# Nanobody side chains at the surface of a DUF2513 domain-containing protein

The nanobody covered a largely helical surface of its target, a DUF2513 domain-containing protein. Acidic side chains lay among nonpolar ones on the helices, and neighbouring loops contributed a tryptophan and several polar residues. All structures and effects on binding described here were computed rather than measured.

Target sequence: MKRDMKLVFDVLVFIESTVTDCGPARIEILQELCTKRGVWDNSEAEDALVEEIMYQLHLLETGGLVVKTEMEPVGDQPDDIFYQLTWSGHDQLDSMRKVHSFT

Starting nanobody sequence: QVQLQESGGGLVQAGGSLRLSCAASGFTDRTAIMGWYRQAPGKEREFVAWISYSGRTHYADSVKGRFTISRDNAKNTVYLQMNSLKPEDTAVYYCARRDLDDGRLKKYWGQGTQVTVSS

Here is the predicted structure of the unmutated complex.
């Protein structure tokens, strides 16, 4: 698998759009992109896209563009993984928007 | 096992309203996405709305402003309030549940409930 700048852009845009303290849950990112790409009713295509998105999220984390938060259960509160943009993540997204504006 | 049971479908005149319910049972789902999809006769199933456990919502453009998805986590139930119904909203409405298990985005479907909007 490779870094996919179109997927990266969509992921960063969705994370930025979320107003919660920890950012969107990983499953929300996956659901949004699979719905947007129209693969939700094709299990093979959806599994492939999920794997690609998970890879981009890993690269974004190791590259310092997002911070991953893992929440432990507290009572009935759910387990999940959340992502927030770092300062550098915002800079990257802003830079990508300038390129899209010229094209 | 997850079981999804829809209710609230029926026949309604154009401009009317219906509220669909979907009760989920069968296990602990701590991060599940719940949603509604619909399928008109002779057409592919299409996305309507989804809601996260925390209450974040997303809608298809065709229903935005007319439909509202909500959930009651204590009852493990999701709702779809459908207002200003049009004949083109006629379809079987399916409740869906999504969870992430072992790197796969799994999906579970209800049996569907018929909504018919007469002109």
């Amino acid at each position: 698998m490779k870094r996919d700048m179109k997927l990266v852009f969509d992921v960063l845009v969705f994370i930025e759009s979320t107003v919660t303290d920890c950012g969107p849950a990983r499953i929300e990112i996956l659901q949004e992109l699979c719905t947007k790409r129209g693969v939700w009713d094709n299990s093979e295509a959806e599994d492939a896209l999920v794997e690609e998105i998970m890879y981009q999220l890993h690269l974004l984390e190791t590259g310092g563009l997002v911070v991953k938060t893992e929440m432990e259960p507290v009572g009935d509160q759910p387990d999940d993984i959340f992502y927030q943009l770092t300062w550098s993540g915002h800079d990257q997204l802003d830079s990508m928007r300038k390129v899209h504006s010229f094209t | 096992q997850v079981q999804l049971q829809e209710s609230g479908g029926g026949l309604v005149q154009a401009g009317g309203s219906l509220r669909l319910s979907c009760a989920a049972s069968g296990f602990t789902d701590r991060t599940a996405i719940m949603g509604w999809y619909r399928q008109a006769p002779g057409k592919e199933r299409e996305f309507v709305a989804w809601i996260s456990y925390s209450g974040r919502t997303h809608y298809a453009d065709s229903v935005k402003g007319r439909f509202t998805i909500s959930r009651d986590n204590a009852k493990n139930t999701v709702y779809l309030q459908m207002n200003s119904l049009k004949p083109e909203d006629t379809a079987v409405y399916y409740c869906a549940r999504r969870d992430l298990d072992d790197g796969r985005l799994k999906k579970y479907w209800g049996q569907g409930t018929q909504v018919t909007v007469s002109s």

Residues are numbered sequentially along each chain, without an antibody numbering scheme. Each variant was made from, and compared with, the parent sequence, meaning the best design at that point. All swaps were in the binder, within its antigen-binding loops CDR1, CDR2 and CDR3.

## 1. S54E and R98Y

Computed binding went down when S54E in CDR2 was combined with R98Y in CDR3. Binder R98 had formed a hydrogen bond to target Q31 and a salt bridge to target E46, whereas tyrosine only rested against Q31, and binder K107 took up the bridge. Binder E54 found no stable partner, and S52 lost its hold on target E28. Repulsion between the glutamates may have contributed, but neither swap was tested alone.

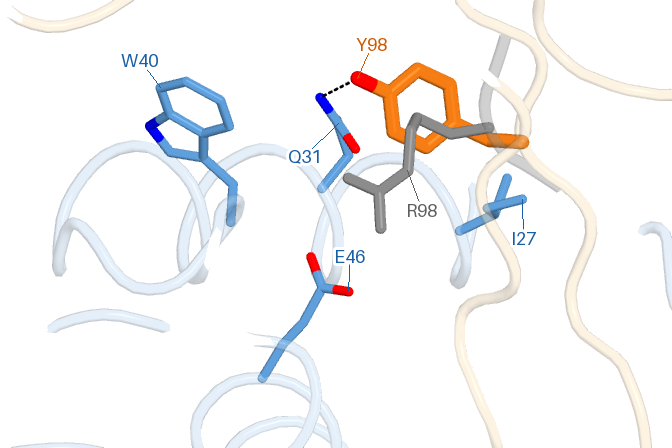
R98Y beside target I27, Q31, W40 and E46, with the old side chain gray, the new one orange and target residues blue. Each close-up shows one of several predicted models, with close polar atoms joined by dashes; the text goes by what most predictions agree on, which may be fewer bonds.

## 2. W50Q and S52H

The CDR2 pair W50Q and S52H came out behind in the prediction. Binder W50 had lain against target Q31 and E32, while the smaller glutamine hardly reached the surface. Binder H52 touched target E28 and Q31 but lacked serine's hydrogen bond. The binder's framework residues Y37 and F47 also parted from target W40 and T35, respectively, suggesting a disturbance that spread beyond the loop.

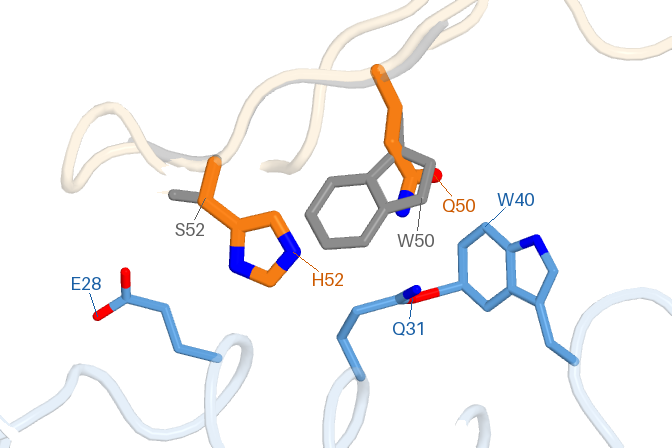
W50Q and S52H near target E28, Q31 and W40, with the old binder laid onto the new pose.

## 3. S52R and R56K

Together, S52R and R56K in CDR2 were computed to be strongly unfavorable. In the parent sequence, S52 hydrogen-bonded to target E28, and R56 lay against target F14 and T18. The variant could not be placed reliably on the target, so no new contacts were available to explain the drop.

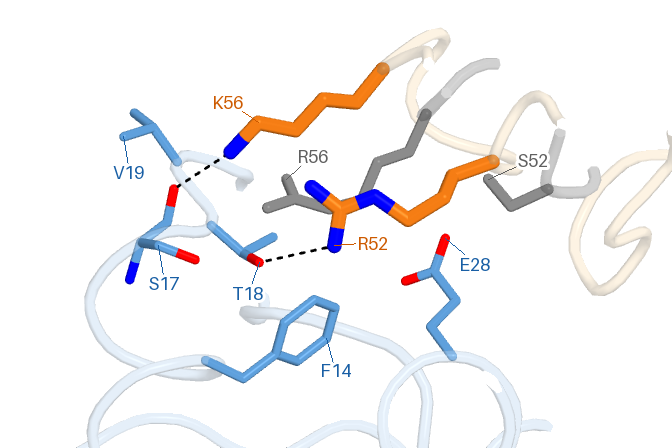
S52R and R56K with target F14, T18 and E28.

## 4. T31L and S52L

With T31L in CDR1 and S52L in CDR2, computed binding fell. Binder position 31 exchanged its contact with target D80 for one with Q77. Leucine at binder position 52 only grazed target E28, and binder W50 lost contact with target E32. Removing a hydroxyl suited to a carboxylate was a plausible cost, although it could not be separated from the CDR1 swap.

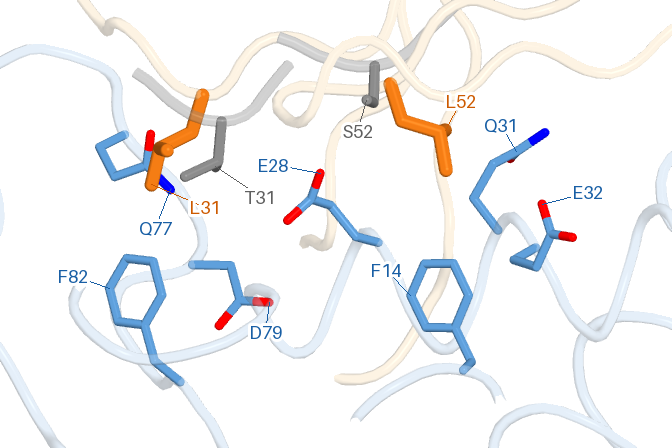
T31L and S52L near target E28, E32 and Q77, with the old binder superposed on the new pose.

## 5. R56I

R56I in CDR2 was computed to be favorable and entered the parent sequence. Arginine had touched target F14 and hydrogen-bonded to T18. Isoleucine gave up that bond and settled against target T18, T20 and E28, while binder W50 and H58 gained packing on target F14 and E32, respectively. A compact, branched side chain may have fitted this patch more easily than a long, flexible one.

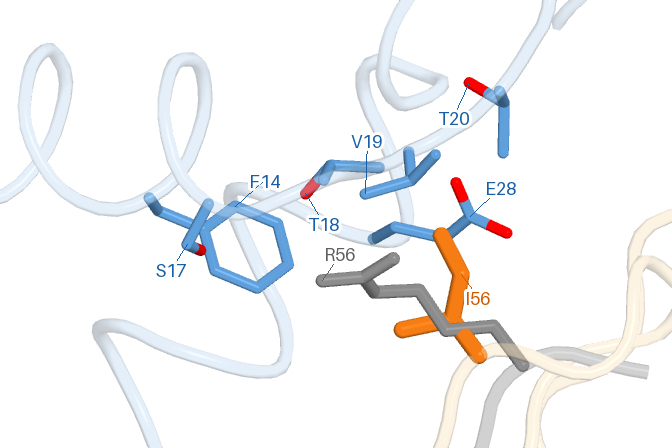
R56I among target F14, T18, T20 and E28.

## 6. S52N and I56H

The variant carrying S52N and I56H in CDR2 came out far behind in the prediction. Asparagine preserved the hydrogen bond to target E28, but histidine retained only target T18 from isoleucine's partners. Binder S54 lost a hydrogen bond to target E28, and binder W50 drew away from target F14 and E28. The loop as a whole appeared to fit less closely.

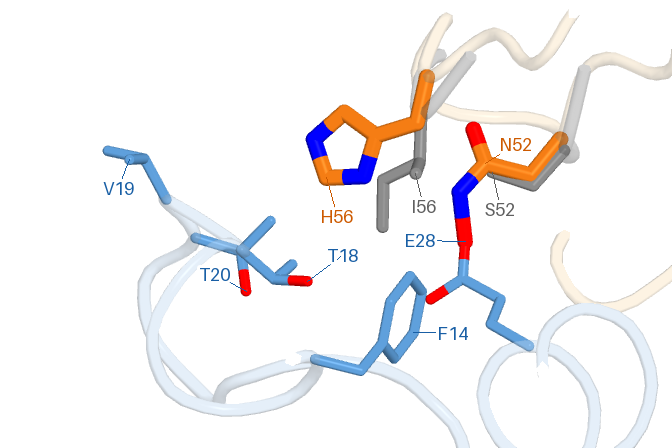
S52N and I56H with target F14, T18, T20 and E28.

## 7. K107I

K107I in CDR3 left computed binding about level and was not retained. Lysine had hydrogen-bonded to the backbone of target W40, whereas isoleucine used its own backbone to bond with target N42. Binder L105 also lost packing against target E46 and V50. The lysine side chain therefore seemed dispensable in this setting.

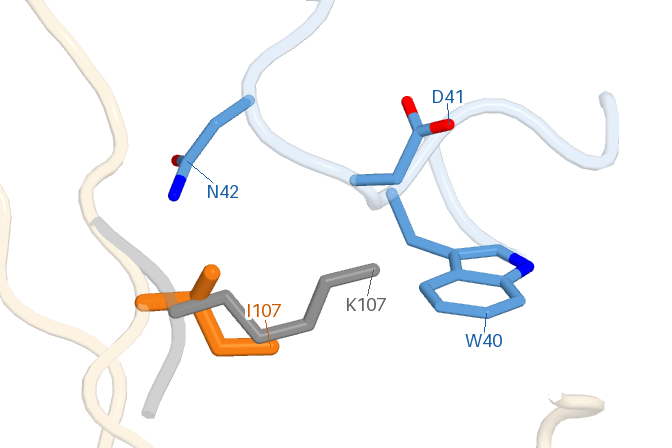
K107I alongside target W40, D41 and N42.

## 8. R98T and K107R

Computed binding went up with the CDR3 swaps R98T and K107R, and both were carried forward. The short threonine surrendered the hydrogen bond to target Q31 and the salt bridge to E46. Binder R107 took over both, kept the bond to the backbone of target W40 and also packed against that residue. Arginine's broad guanidinium group can serve several partners at once, but the gain could be assigned only to the pair.

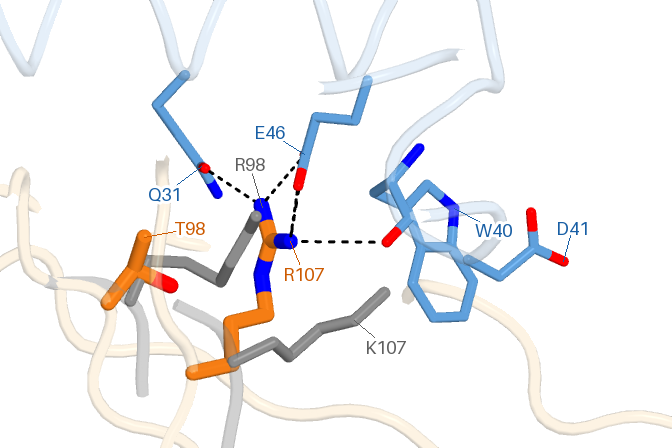
R98T and K107R near target Q31, W40, D41 and E46.

## 9. R30L and T31I

R30L and T31I in CDR1 made no clear difference in the prediction, so the parent sequence stayed. Binder R30 had rested on target Q77, and binder T31 on target P78 and D80. Their nonpolar replacements only brushed the loop around target Q77, which suggested that the original contacts contributed little.

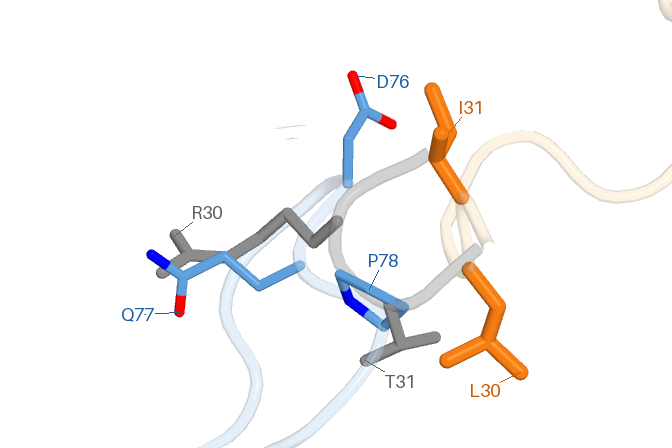
R30L and T31I by target D76, Q77 and P78, with the old binder overlaid on the new pose.

## 10. I56S and H58Y

The CDR2 combination of I56S and H58Y was computed to be roughly neutral and was set aside. Serine lost isoleucine's packing on target T18 and E28, and tyrosine lost histidine's hydrogen bond to target E32. Binder W50 gained a bond to that glutamate, possibly in compensation, although the contacts did not fully explain the tolerance.

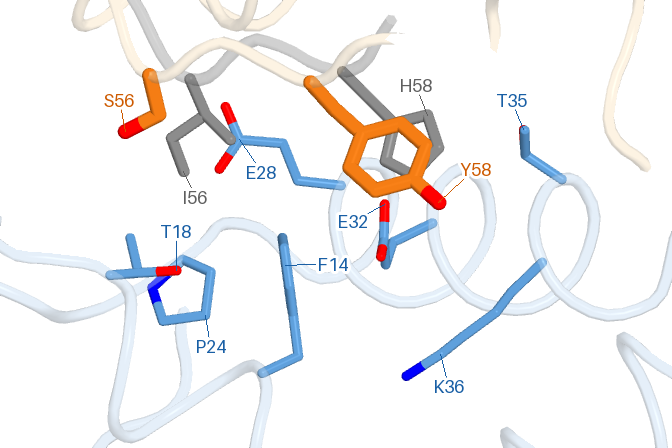
I56S and H58Y with target T18, E28, E32 and T35.

## 11. G103F

Computed binding scarcely moved with G103F in CDR3, and glycine was kept. Glycine had made only glancing contact with target V50, while the phenyl ring reached target M54. Aromatic rings often pack well against methionine, yet this added contact brought no evident benefit.

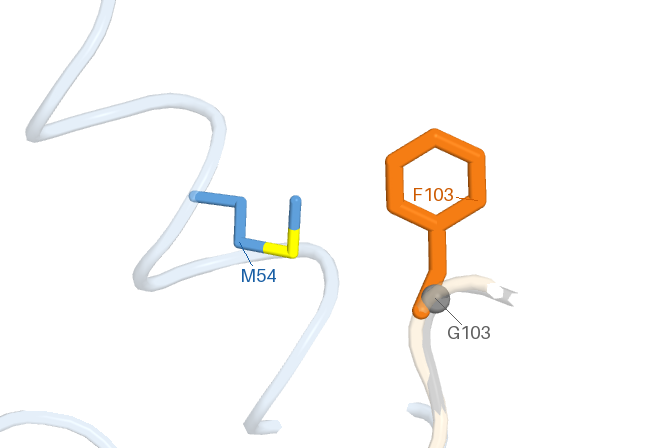
G103F next to target M54.

## 12. I33F

I33F in CDR1 was computed to be unfavorable. Both side chains lay against the target's helical residues I27, E28 and Q31, but with phenylalanine present, binder T31 lost contact with target D80. The larger ring may have been too bulky for the space, shifting the adjacent part of the loop.

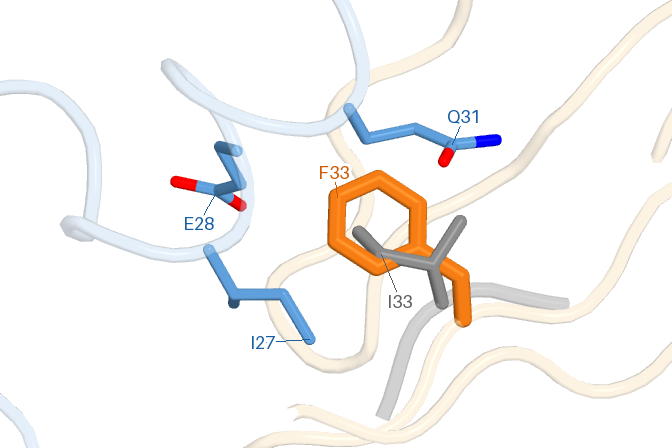
I33F against target I27, E28 and Q31.

## 13. R107D

The CDR3 charge reversal R107D came out about even in the prediction and was not adopted. Arginine's contacts with target Q31, W40 and E46 disappeared, and aspartate sat near the like charge of E46. Meanwhile, binder W50 and H58 engaged target T35, and binder L105 reached target I27. These gains may have offset the loss; in any case, a well-connected residue appeared replaceable.

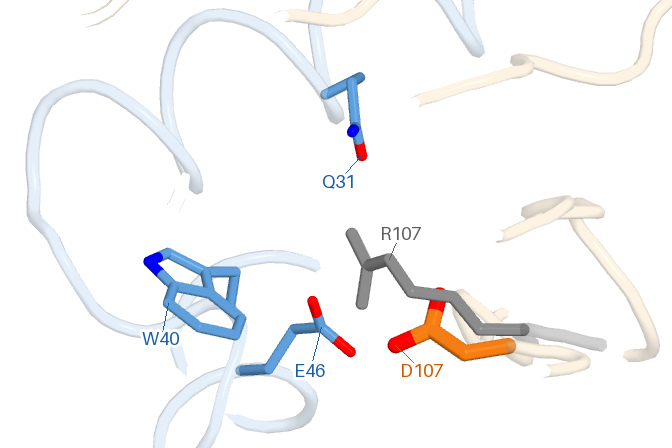
R107D with target Q31, W40 and E46.

## 14. T31S

T31S in CDR1 left computed binding essentially unchanged, and threonine remained. Removing the methyl group reduced packing on target P78 and D80 to a light touch. As in variant 9, close contact from this binder position seemed to matter little.

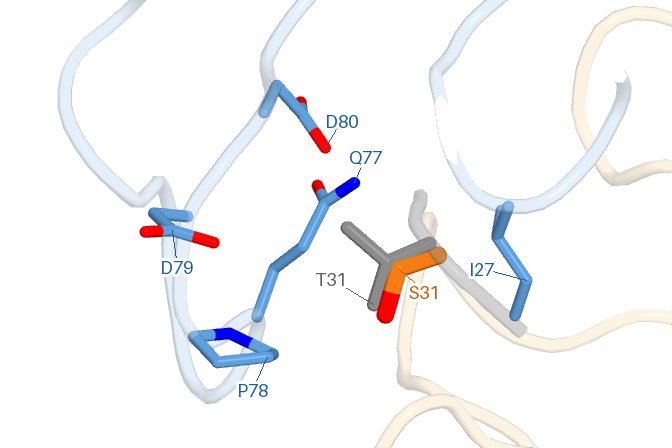
T31S near target I27, P78 and D80.

## 15. S52H

On its own, S52H in CDR2 sent computed binding down. Histidine still touched target E28 but did not reproduce serine's hydrogen bond. This isolated a swap from variant 2 and suggested that a small hydroxyl-bearing residue suited the site better than a ring.

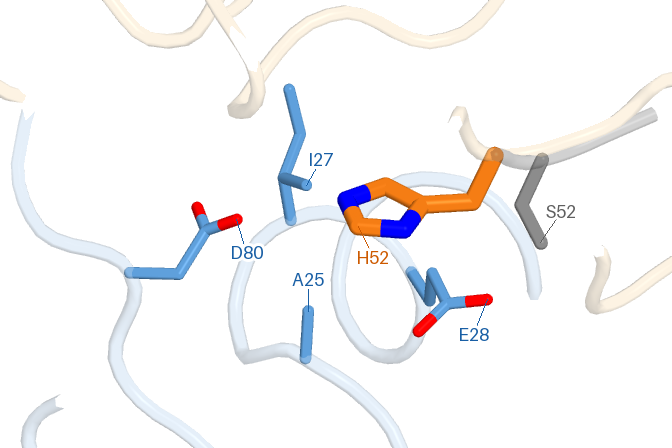
S52H beside target A25, I27, E28 and D80.

## 16. R104A and L105N

R104A with L105N, both in CDR3, came out behind in the prediction. Alanine could not maintain the salt bridge to target D47. Binder L105 had nestled among target L30, C34, E46 and V50, whereas asparagine engaged only E46, adding a hydrogen bond. A polar amide probably matched this mostly nonpolar patch poorly, although the missing bridge may also have mattered.

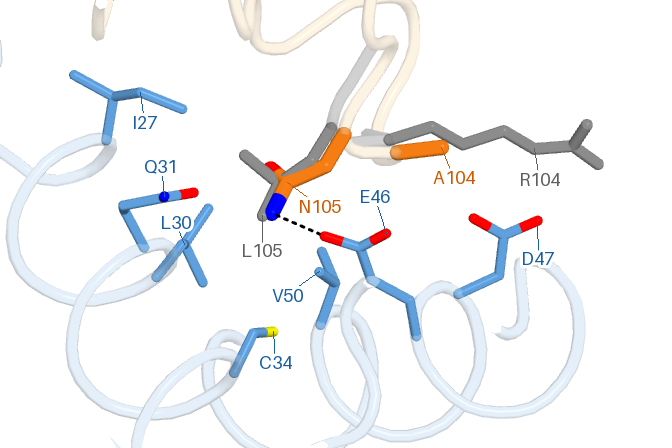
R104A and L105N among target L30, C34, E46, D47 and V50.

## 17. I33T and W50S

Computed binding went down sharply with I33T in CDR1 and W50S in CDR2. Threonine kept contact with target Q31 but lost I27 and E28, and serine replaced none of tryptophan's packing on target Q31 and E32. Shrinking both side chains probably left this helix poorly covered.

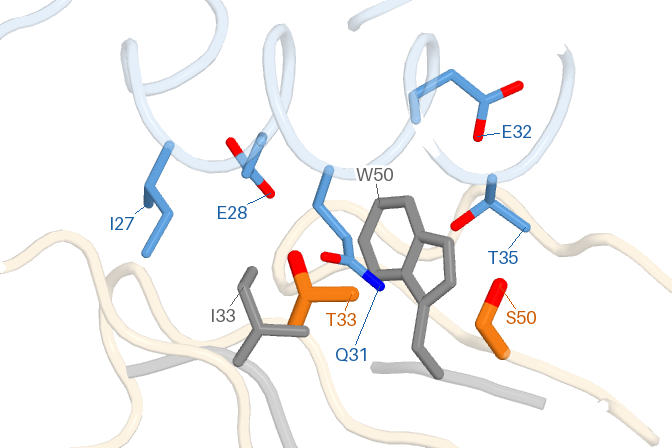
I33T and W50S with target I27, E28, Q31 and E32.

## 18. H58A and D99T

The variant with H58A in CDR2 and D99T in CDR3 came out ahead in the prediction and became the parent sequence. Alanine gave up histidine's hydrogen bond and packing with target E32, while binder position 99 only skimmed target I27 before and after. The contacts did not explain the gain. Removing a negative charge near an acidic surface may have helped, but neither swap was isolated.

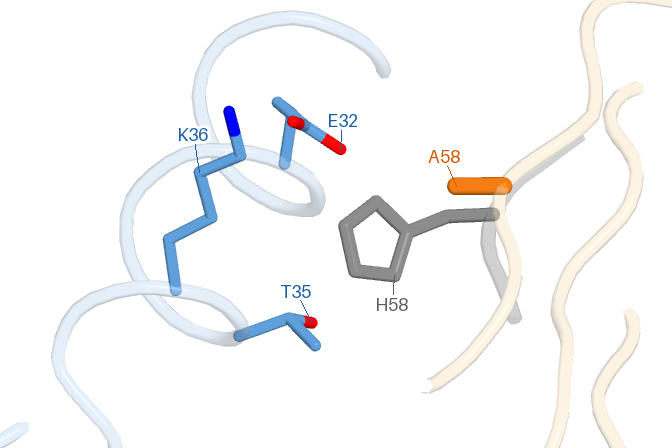
H58A near target E32, T35 and K36.

## 19. S52N

S52N alone, in CDR2, was computed to be unfavorable. Asparagine kept serine's hydrogen bond and packing with target E28, but binder S54 lost its own bond to that glutamate and binder I56 left target T18. Hydrogen bonding thus seemed insufficient at this position, where even modest extra bulk may have displaced neighbouring residues.

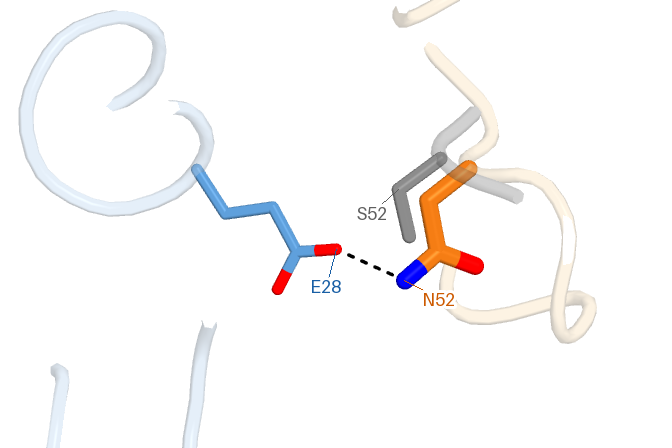
S52N beside target E28.

## The final design and what the target favored

The best design was variant 18, which carried R56I, H58A, R98T, D99T and K107R. It had a confidently modelled interface and came out far ahead of the start in the prediction.

Final nanobody sequence: QVQLQESGGGLVQAGGSLRLSCAASGFTDRTAIMGWYRQAPGKEREFVAWISYSGITAYADSVKGRFTISRDNAKNTVYLQMNSLKPEDTAVYYCARTTLDDGRLKRYWGQGTQVTVSS

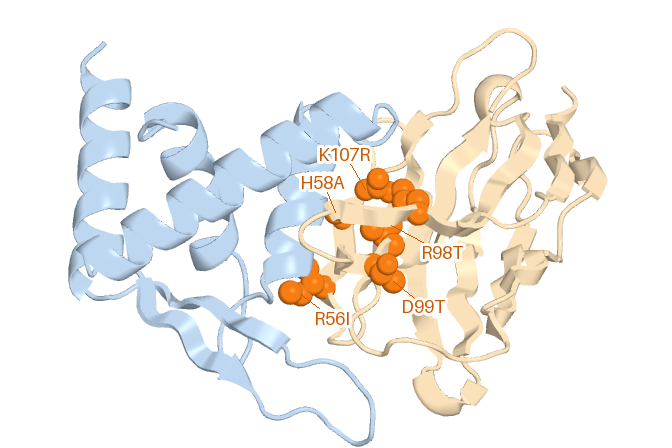
The whole final complex, with the target pale blue, the binder pale orange and side chains that differ from the start as orange spheres.

The predictions favored close nonpolar coverage of the target helix bearing I27, E28, Q31 and E32, supplied by a branched isoleucine at binder position 33 and a broad tryptophan at 50. Beside target E28, they favored serine at binder position 52 and isoleucine over arginine at 56. In CDR3, they preferred keeping R104 near target D47 together with L105 against target L30, C34 and V50. Binder L100 and the framework residues around target T35 and W40 added further packing but were never varied.

Arginine at binder position 107 was favored in combination with T98, although it was replaceable, and A58 was favored in combination with T99. Added nonpolar bulk at binder positions 30, 31 and 103 offered no predicted advantage. The changes to avoid in the binder, according to the predictions, were enlarging S52, placing phenylalanine at 33, shrinking I33 and W50 together, and removing both the charge at 104 and the nonpolar side chain at 105.